The target is a putative antitoxin of the TIGR02293 family from Pseudomonadaceae, possibly a single domain of it. The binder is a 68-residue minibinder.

Target sequence: MASAVIKRFTPSRRTDDSLWDEIGLPSRGEALYRVVRDGLRYSTFCQIAELAGTDSKLLAEILDISPTTAHRRAKAGRFSPHESDRIIRFAQALAAAVKLFEGDRVQARSWMQAPVKGLGNKPPVDMLATSVEAEAVLDLIGRLEHGIVA

Starting binder: MSKKEELIKEVVEKFGENFSEEQKEELEKYLAKQYDELMEKYGFTDEQVEKYFRGIRIELDSELLAEQ

Backbone model:
């Protein structure tokens, strides 16, 4: 049986970096590498939590940052490079999810918190503390962005 | 008419303006299958599928465009 082969349009560009502009971070490249290597500012972490519809305490739990460590970082004003890398991966996943839903942050947050069968029935938000899990989340979002749903 | 059927008809009218009836029917079947998979496998709600479909573009394979 012959059927039409339908190719989804992959967005040729995303011209809106508004989420990254809101938190005062570059969205990619060497400037972002430097932010991570220098250690993310605690105030930026709080902004990311707000964009995710949560608070800094819960976001720290999501990213496996102990309450004791989070308290010390609040006083010091910066996270370590390793902690900063986890926080930025969270922001990247959130930004990618927002893109899937045409800028609708409410729907993106909602999707991030719901179990996804393609991720072993785990919410994406529960998979962002380790690099292997975060890569799986970002890879799945990337496949959806390209419209390859089979 | 269900939300699924309404959304699919809207998408077909938007992107299938120059499609034959056979091509429209194939597009409808494709979208119905994608709708179900997005909800079942990827955890989308009806509203999330609607937002997702509004952000994609639909192209036919080049061999289908060689209609003559």
């Amino acid at each position: 049986m012959a059927s039409a082969v339908i190719k989804r349009f992959t967005p040729s560009r995303r011209t809106d970096d508004s989420l990254w502009d809101e938190i005062g971070l570059p969205s990619r490249g060497e400037a972002l590498y430097r932010v991570v290597r220098d250690g993310l500012r605690y105030s930026t972490f709080c902004q990311i939590a707000e964009l995710a519809g949560t608070d800094s305490k819960l976001l720290a739990e999501i990213l496996d940052i102990s309450p004791t460590t989070a308290h010390r970082r609040a006083k010091a004003g910066r996270f370590s490079p390793h902690e900063s890398d986890r926080i930025i991966r969270f922001a990247q996943a959130l930004a990618a999810a927002v893109k899937l839903f045409e800028g609708d942050r409410v729907q993106a947050r909602s999707w991030m918190q719901a179990p996804v069968k393609g991720l072993g029935n785990k919410p994406p938000v529960d998979m962002l503390a380790t690099s292997v899990e975060a890569e799986a989340v970002l890879d799945l979002i990337g496949r959806l962005e390209h419209g390859i749903v089979a | 008419m269900s939300k699924k059927e309404e959304l699919i008809k809207e998408v077909v009218e938007k992107f299938g303006e120059n499609f034959s009836e056979e091509q429209k029917e194939e597009l409808e079947k494709y979208l119905a299958k994608q709708y179900d998979e997005l909800m079942e496998k990827y955890g989308f709600t009806d509203e999330q599928v609607e937002k997702y479909f509004r952000g994609i573009r639909i192209e036919l394979d080049s061999e289908l465009l060689a209609e003559q």

The target's site combines helical residues, including Phe101, Trp111 and Leu144, with loops around Phe9, Lys117 and Ile148. All structures and outcomes here are computed, never measured. Each mutant is compared with the baseline, the best design so far.

Binder loop residue Phe44 rests against target Phe101, Trp111 and Leu144. Which word fits the predicted binding of p.Phe44Met: stronger or weaker?

Result: Neither; about equal. Methionine lets go of Trp111 but keeps the others, and may be hydrophobic enough to substitute. The baseline stands.

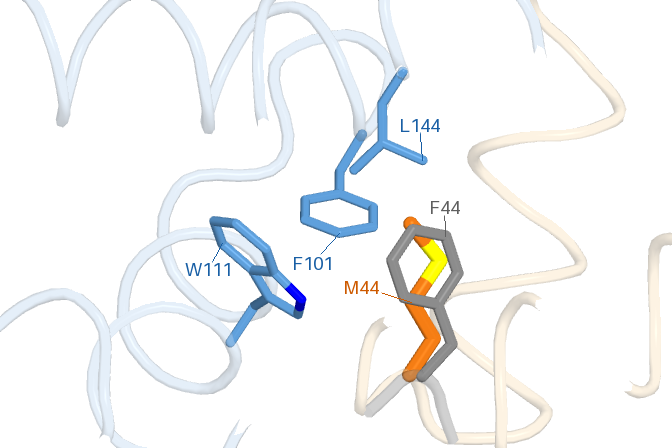
The p.Phe44Met change beside target Phe101, Trp111 and Leu144, with the old side chain gray, the new one orange and target residues blue. These views use one predicted model apiece and draw its polar contacts as dashes; the discussion ignores those that don't recur across predictions.

Arg57, in binder helix 4, grazes target Phe9. Would dropping p.Arg57Tyr mean missing a better binder?

Result: No, predicted binding is about the same. Tyrosine only brushes target Phe9 and Thr10, probably burying little surface.

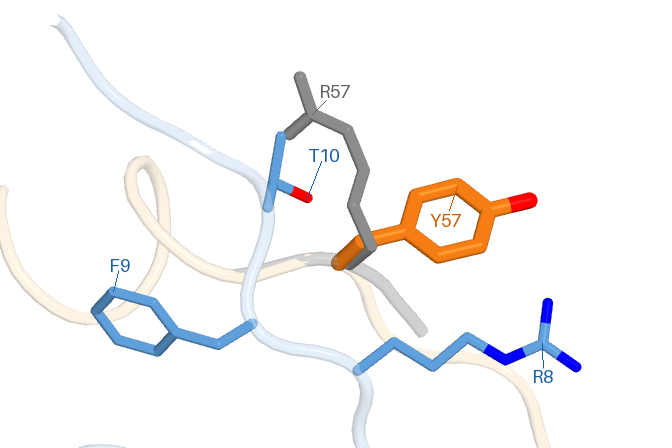
The p.Arg57Tyr change near target Arg8, Phe9 and Thr10.

Leu60, in the same helix, lightly touches target Val5 and Ile6. Would p.Leu60Arg be a gain or a loss for binding?

Result: Neither, as modelled. Arginine skims Val5, and new backbone hydrogen bonds elsewhere bring no net benefit. This position seems peripheral.

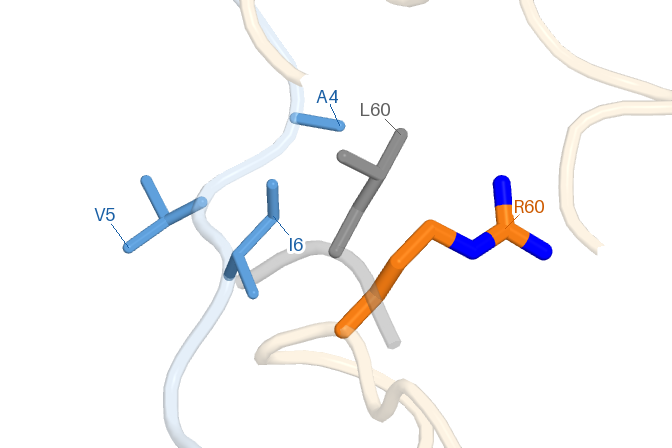
The p.Leu60Arg change near target Ala4, Val5 and Ile6.

Binder Tyr30 in helix 2 lies against target Ile6, while Glu47 in helix 3 hydrogen-bonds to target Gln107. Would p.Tyr30Trp + p.Glu47Asp make the binder better?

Result: Probably not; the prediction looks unchanged. The larger tryptophan also reaches target Phe9, while the shorter aspartate loses the hydrogen bond. The effects may cancel, or both be small.

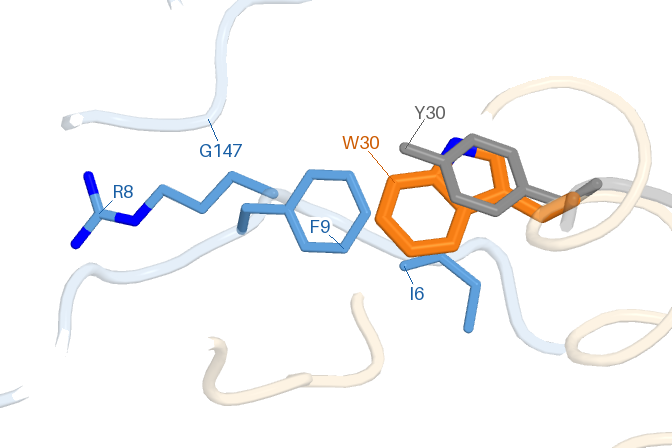
The p.Tyr30Trp change among target Ile6, Arg8, Phe9 and Gly147.

Gln48, in binder helix 3, nestles against target Phe101, Gln107 and Trp111, hydrogen-bonding to Gln107's side chain and backbone. What happens to binding with p.Gln48Leu?

Result: It is predicted to fall sharply, and no reliable complex emerges. Leucine cannot make those hydrogen bonds, which likely anchor the helix. We keep glutamine.

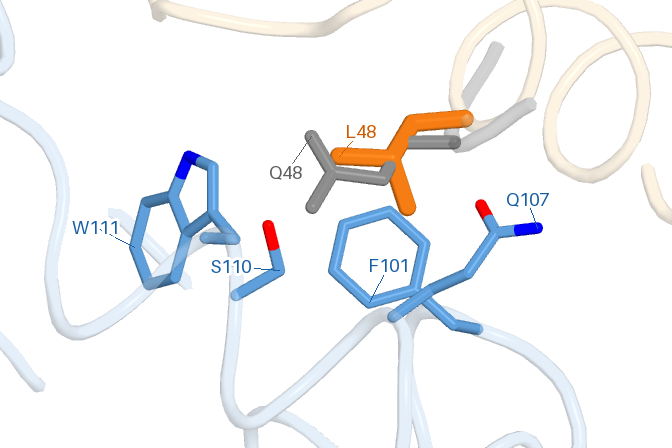
The p.Gln48Leu change among target Phe101, Gln107, Ser110 and Trp111.

Binder Lys3 in helix 1 has no lasting target contact; Lys51 in helix 3 leans on target Phe101 and forms a salt bridge with Asp104. Is p.Lys3Phe + p.Lys51Arg a stronger or weaker candidate?

Result: Stronger, the prediction suggests, and it becomes the baseline. Phe3 stays off the target, and Arg51 keeps lysine's partners. Arginine's flat, charged tip may suit an aromatic ring beside a carboxylate, but neither change is tested alone.

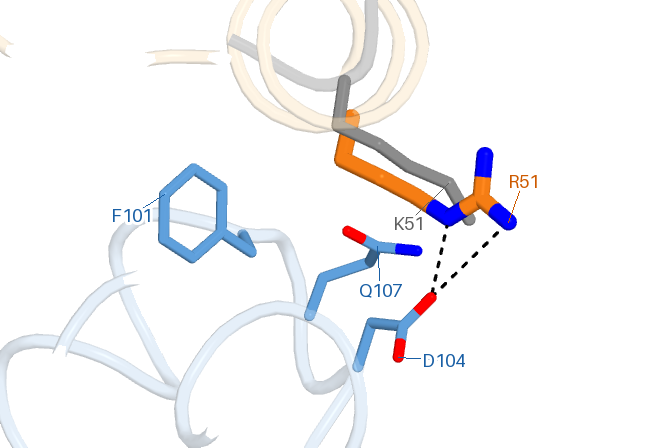
The p.Lys51Arg change beside target Phe101, Asp104 and Gln107.

Gln34, in binder helix 2, now meets target Ile148. Tyr52, in helix 3, contacts target Arg13, Leu100 and Leu144, with hydrogen bonds to Arg13 and Leu144's backbone. Is predicted binding stronger or weaker with p.Gln34Glu + p.Tyr52Met?

Result: Much weaker, without a dependable pose. Methionine lacks tyrosine's ring and hydroxyl, and glutamate brings charge near a hydrophobic residue. Either could be responsible.

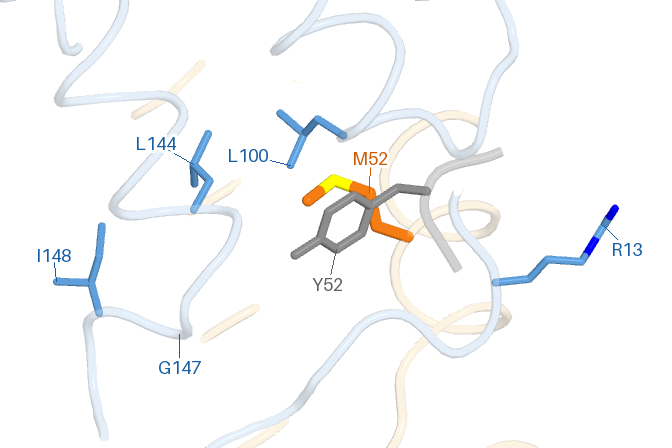
The p.Tyr52Met change among target Arg13, Leu100, Leu144 and Ile148.

Tyr42, in binder helix 2, covers target Leu140, Leu144 and Ile148, and its backbone hydrogen-bonds to Trp111. Would dropping p.Tyr42Ile cost us a better binder?

Result: No; predicted binding declines steeply, and the placement becomes uncertain. Isoleucine is hydrophobic too, but probably cannot span the patch as the ring does.

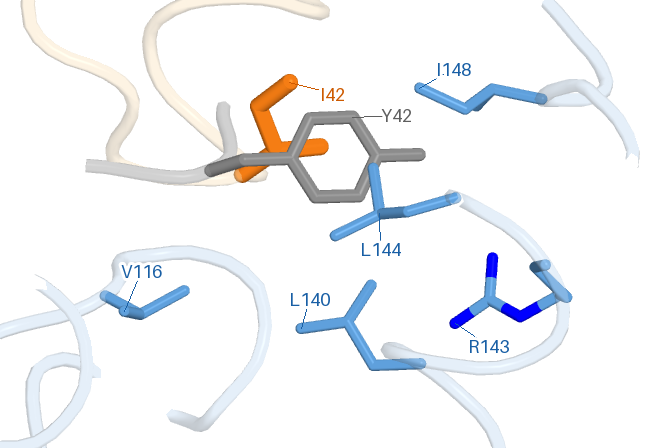
The p.Tyr42Ile change near target Leu140, Arg143, Leu144 and Ile148.

One turn earlier, binder Leu38 presses on target Ile148. Would p.Leu38Ile be a gain or a loss?

Result: A large predicted loss. Ile38 holds no consistent target contact. Branching next to the backbone may spoil the fit or strain the helix.

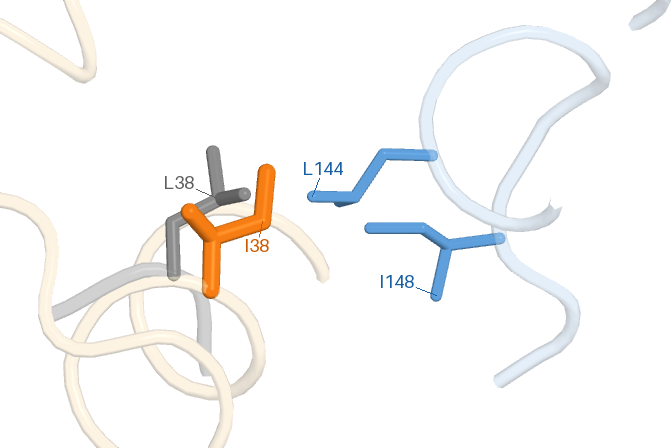
The p.Leu38Ile change near target Leu144 and Ile148.

Binder Lys33 in helix 2 grazes target Ala150, and loop residue Gly43 brushes target Trp111 and Pro115. Would p.Lys33Ile + p.Gly43Val improve the binder?

Result: Probably not; the prediction looks worse. Ile33 still grazes Ala150, and Val43 skims more of the target loop. Binder Lys41 loses its backbone hydrogen bond to target Gly118, and binder Glu47 nears the like-charged target Asp104. Valine may distort the turn, though the pairing leaves that uncertain.

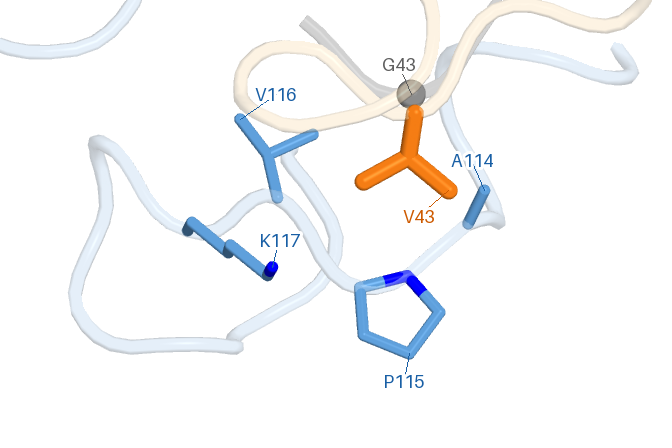
The p.Gly43Val change beside target Ala114, Pro115, Val116 and Lys117.

Asp61, in binder helix 4, now only brushes target Lys7. What happens to binding with p.Asp61Tyr?

Result: It is predicted to rise, giving a new baseline. Tyr61 has no stable target contact, but the pose shifts: binder Arg57 gains a salt bridge with target Glu102 and a hydrogen bond to Glu145's backbone. The benefit appears indirect.

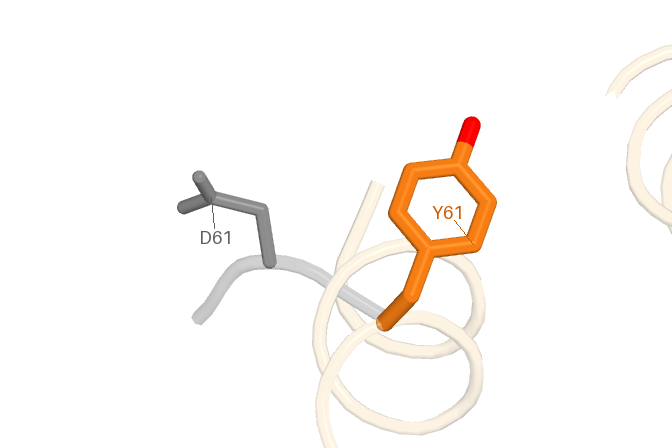
The p.Asp61Tyr change, with the old binder overlaid on the new pose and no target residue close enough to draw.

In this pose, binder Phe44 still sits on target Phe101, Trp111 and Leu144. Is p.Phe44Met now a stronger or weaker candidate?

Result: Neither; it seems equivalent in the prediction. Methionine retains only Phe101, suggesting that the ring's wider reach is dispensable.

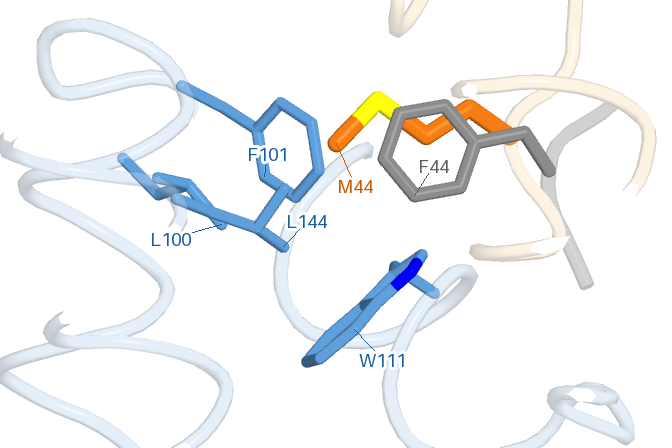
The p.Phe44Met change near target Leu100, Phe101, Trp111 and Leu144.

Ile56, in binder helix 4, has a glancing contact with target Glu102. Which describes predicted binding for p.Ile56Arg: stronger or weaker?

Result: Stronger, so this mutant becomes the baseline. Arg56 finds no steady partner on the target. Instead the pose moves, and binder Leu7, Val11 and Lys14 in helix 1 settle against target Phe9. Sheltering that ring may be the benefit, though the contacts do not explain the shift.

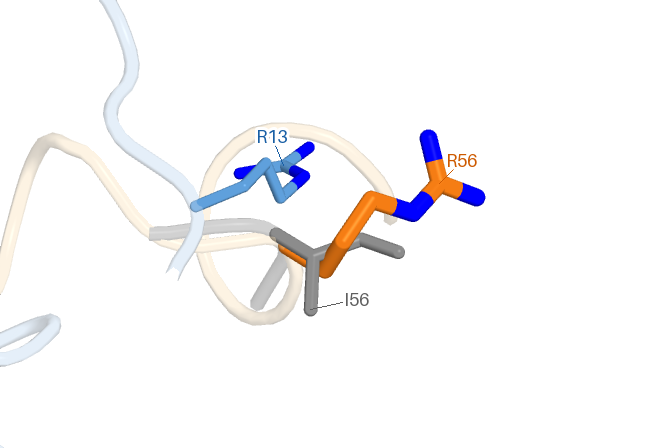
The p.Ile56Arg change near target Arg13, with the old binder overlaid on the new pose.

Binder Gln34 now rests on target Val149. Would dropping p.Gln34Ser mean missing a better binder?

Result: No; predicted binding declines. Serine scarcely reaches Val149, the pose shifts, and binder Leu7, Val11 and Lys14 leave target Phe9. Glutamine's length may help hold the arrangement.

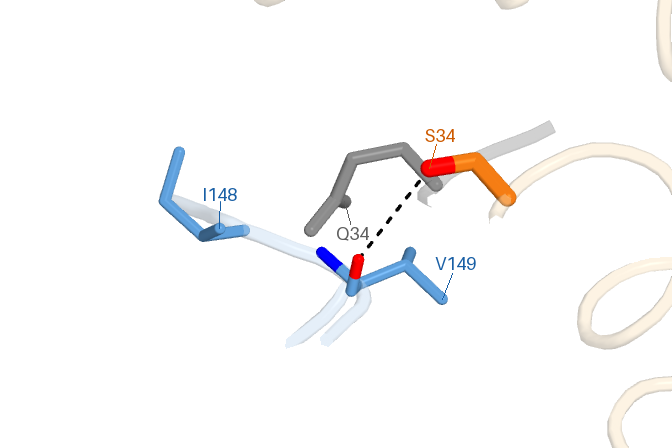
The p.Gln34Ser change beside target Ile148 and Val149.

With Arg56 in place, binder Phe44 keeps its contacts with target Phe101, Trp111 and Leu144. Would p.Phe44Met be a gain or a loss here?

Result: Neither, as computed. Methionine again engages only Phe101, and the baseline keeps phenylalanine.

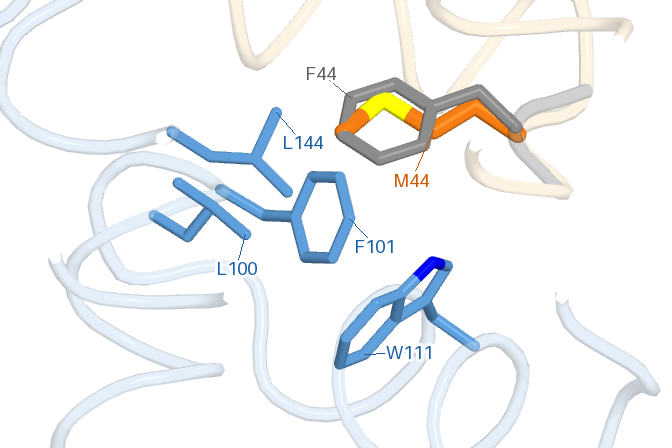
The p.Phe44Met change among target Leu100, Phe101, Trp111 and Leu144.

Binder Leu38 now just brushes target Leu144 and Ile148. Would p.Leu38Val make the binder better?

Result: Probably not; the prediction looks far worse. Val38 keeps no regular target contact, the pose shifts, and binder Leu7 and Val11 lose target Phe9. Valine, like isoleucine, branches beside the backbone. Since leucine's target contact is so light, it may mainly support the binder's own shape.

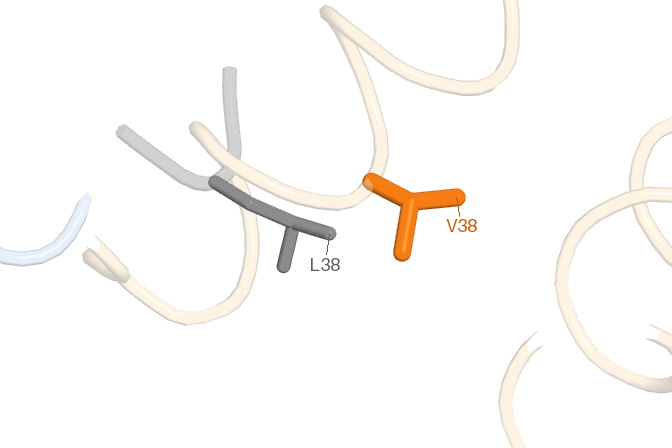
The p.Leu38Val change, with the old binder overlaid on the new pose and no target residue close enough to draw.

The best design carries p.Lys3Phe + p.Lys51Arg + p.Ile56Arg + p.Asp61Tyr. Its predicted binding is far better than the starting design's, with a confidently modelled interface.

Final binder: MSFKEELIKEVVEKFGENFSEEQKEELEKYLAKQYDELMEKYGFTDEQVERYFRGRRIELYSELLAEQ

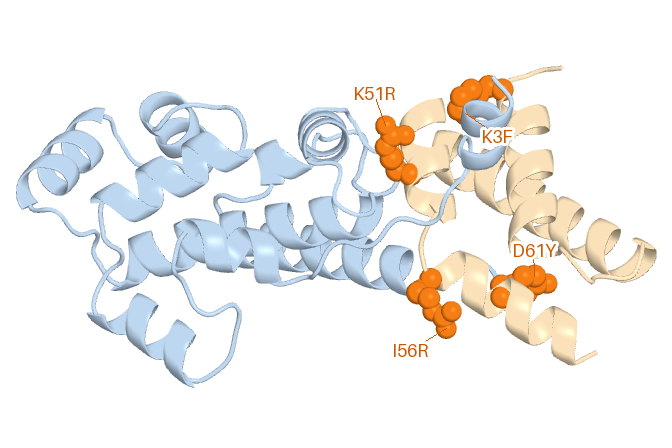
The final complex, with the target pale blue, the binder pale orange and side chains that differ from the start as orange spheres.

So what does this target want? The predictions favor broad hydrophobic cover with precise polar anchors: binder Tyr42 over target Leu140, Leu144 and Ile148; Gln48 hydrogen-bonded to target Gln107; and probably Tyr52 against target Leu100 and Leu144. They favor leucine at binder position 38 and glutamine at 34, while 44 accepts phenylalanine or methionine against target Phe101.

Around this core, the preferred model pairs binder Arg51 with target Asp104, binder Arg57 with target Glu102 and Glu145, and binder Glu40 with target Lys117. Helix 1 covers target Phe9, in a pose that Arg56 and Tyr61 seem to encourage indirectly.

The predictions argue against isoleucine or valine at binder position 38, isoleucine at 42, leucine at 48 and serine at 34. Replacing Tyr52 or Gly43 also calls for caution, although each is tested only alongside another change.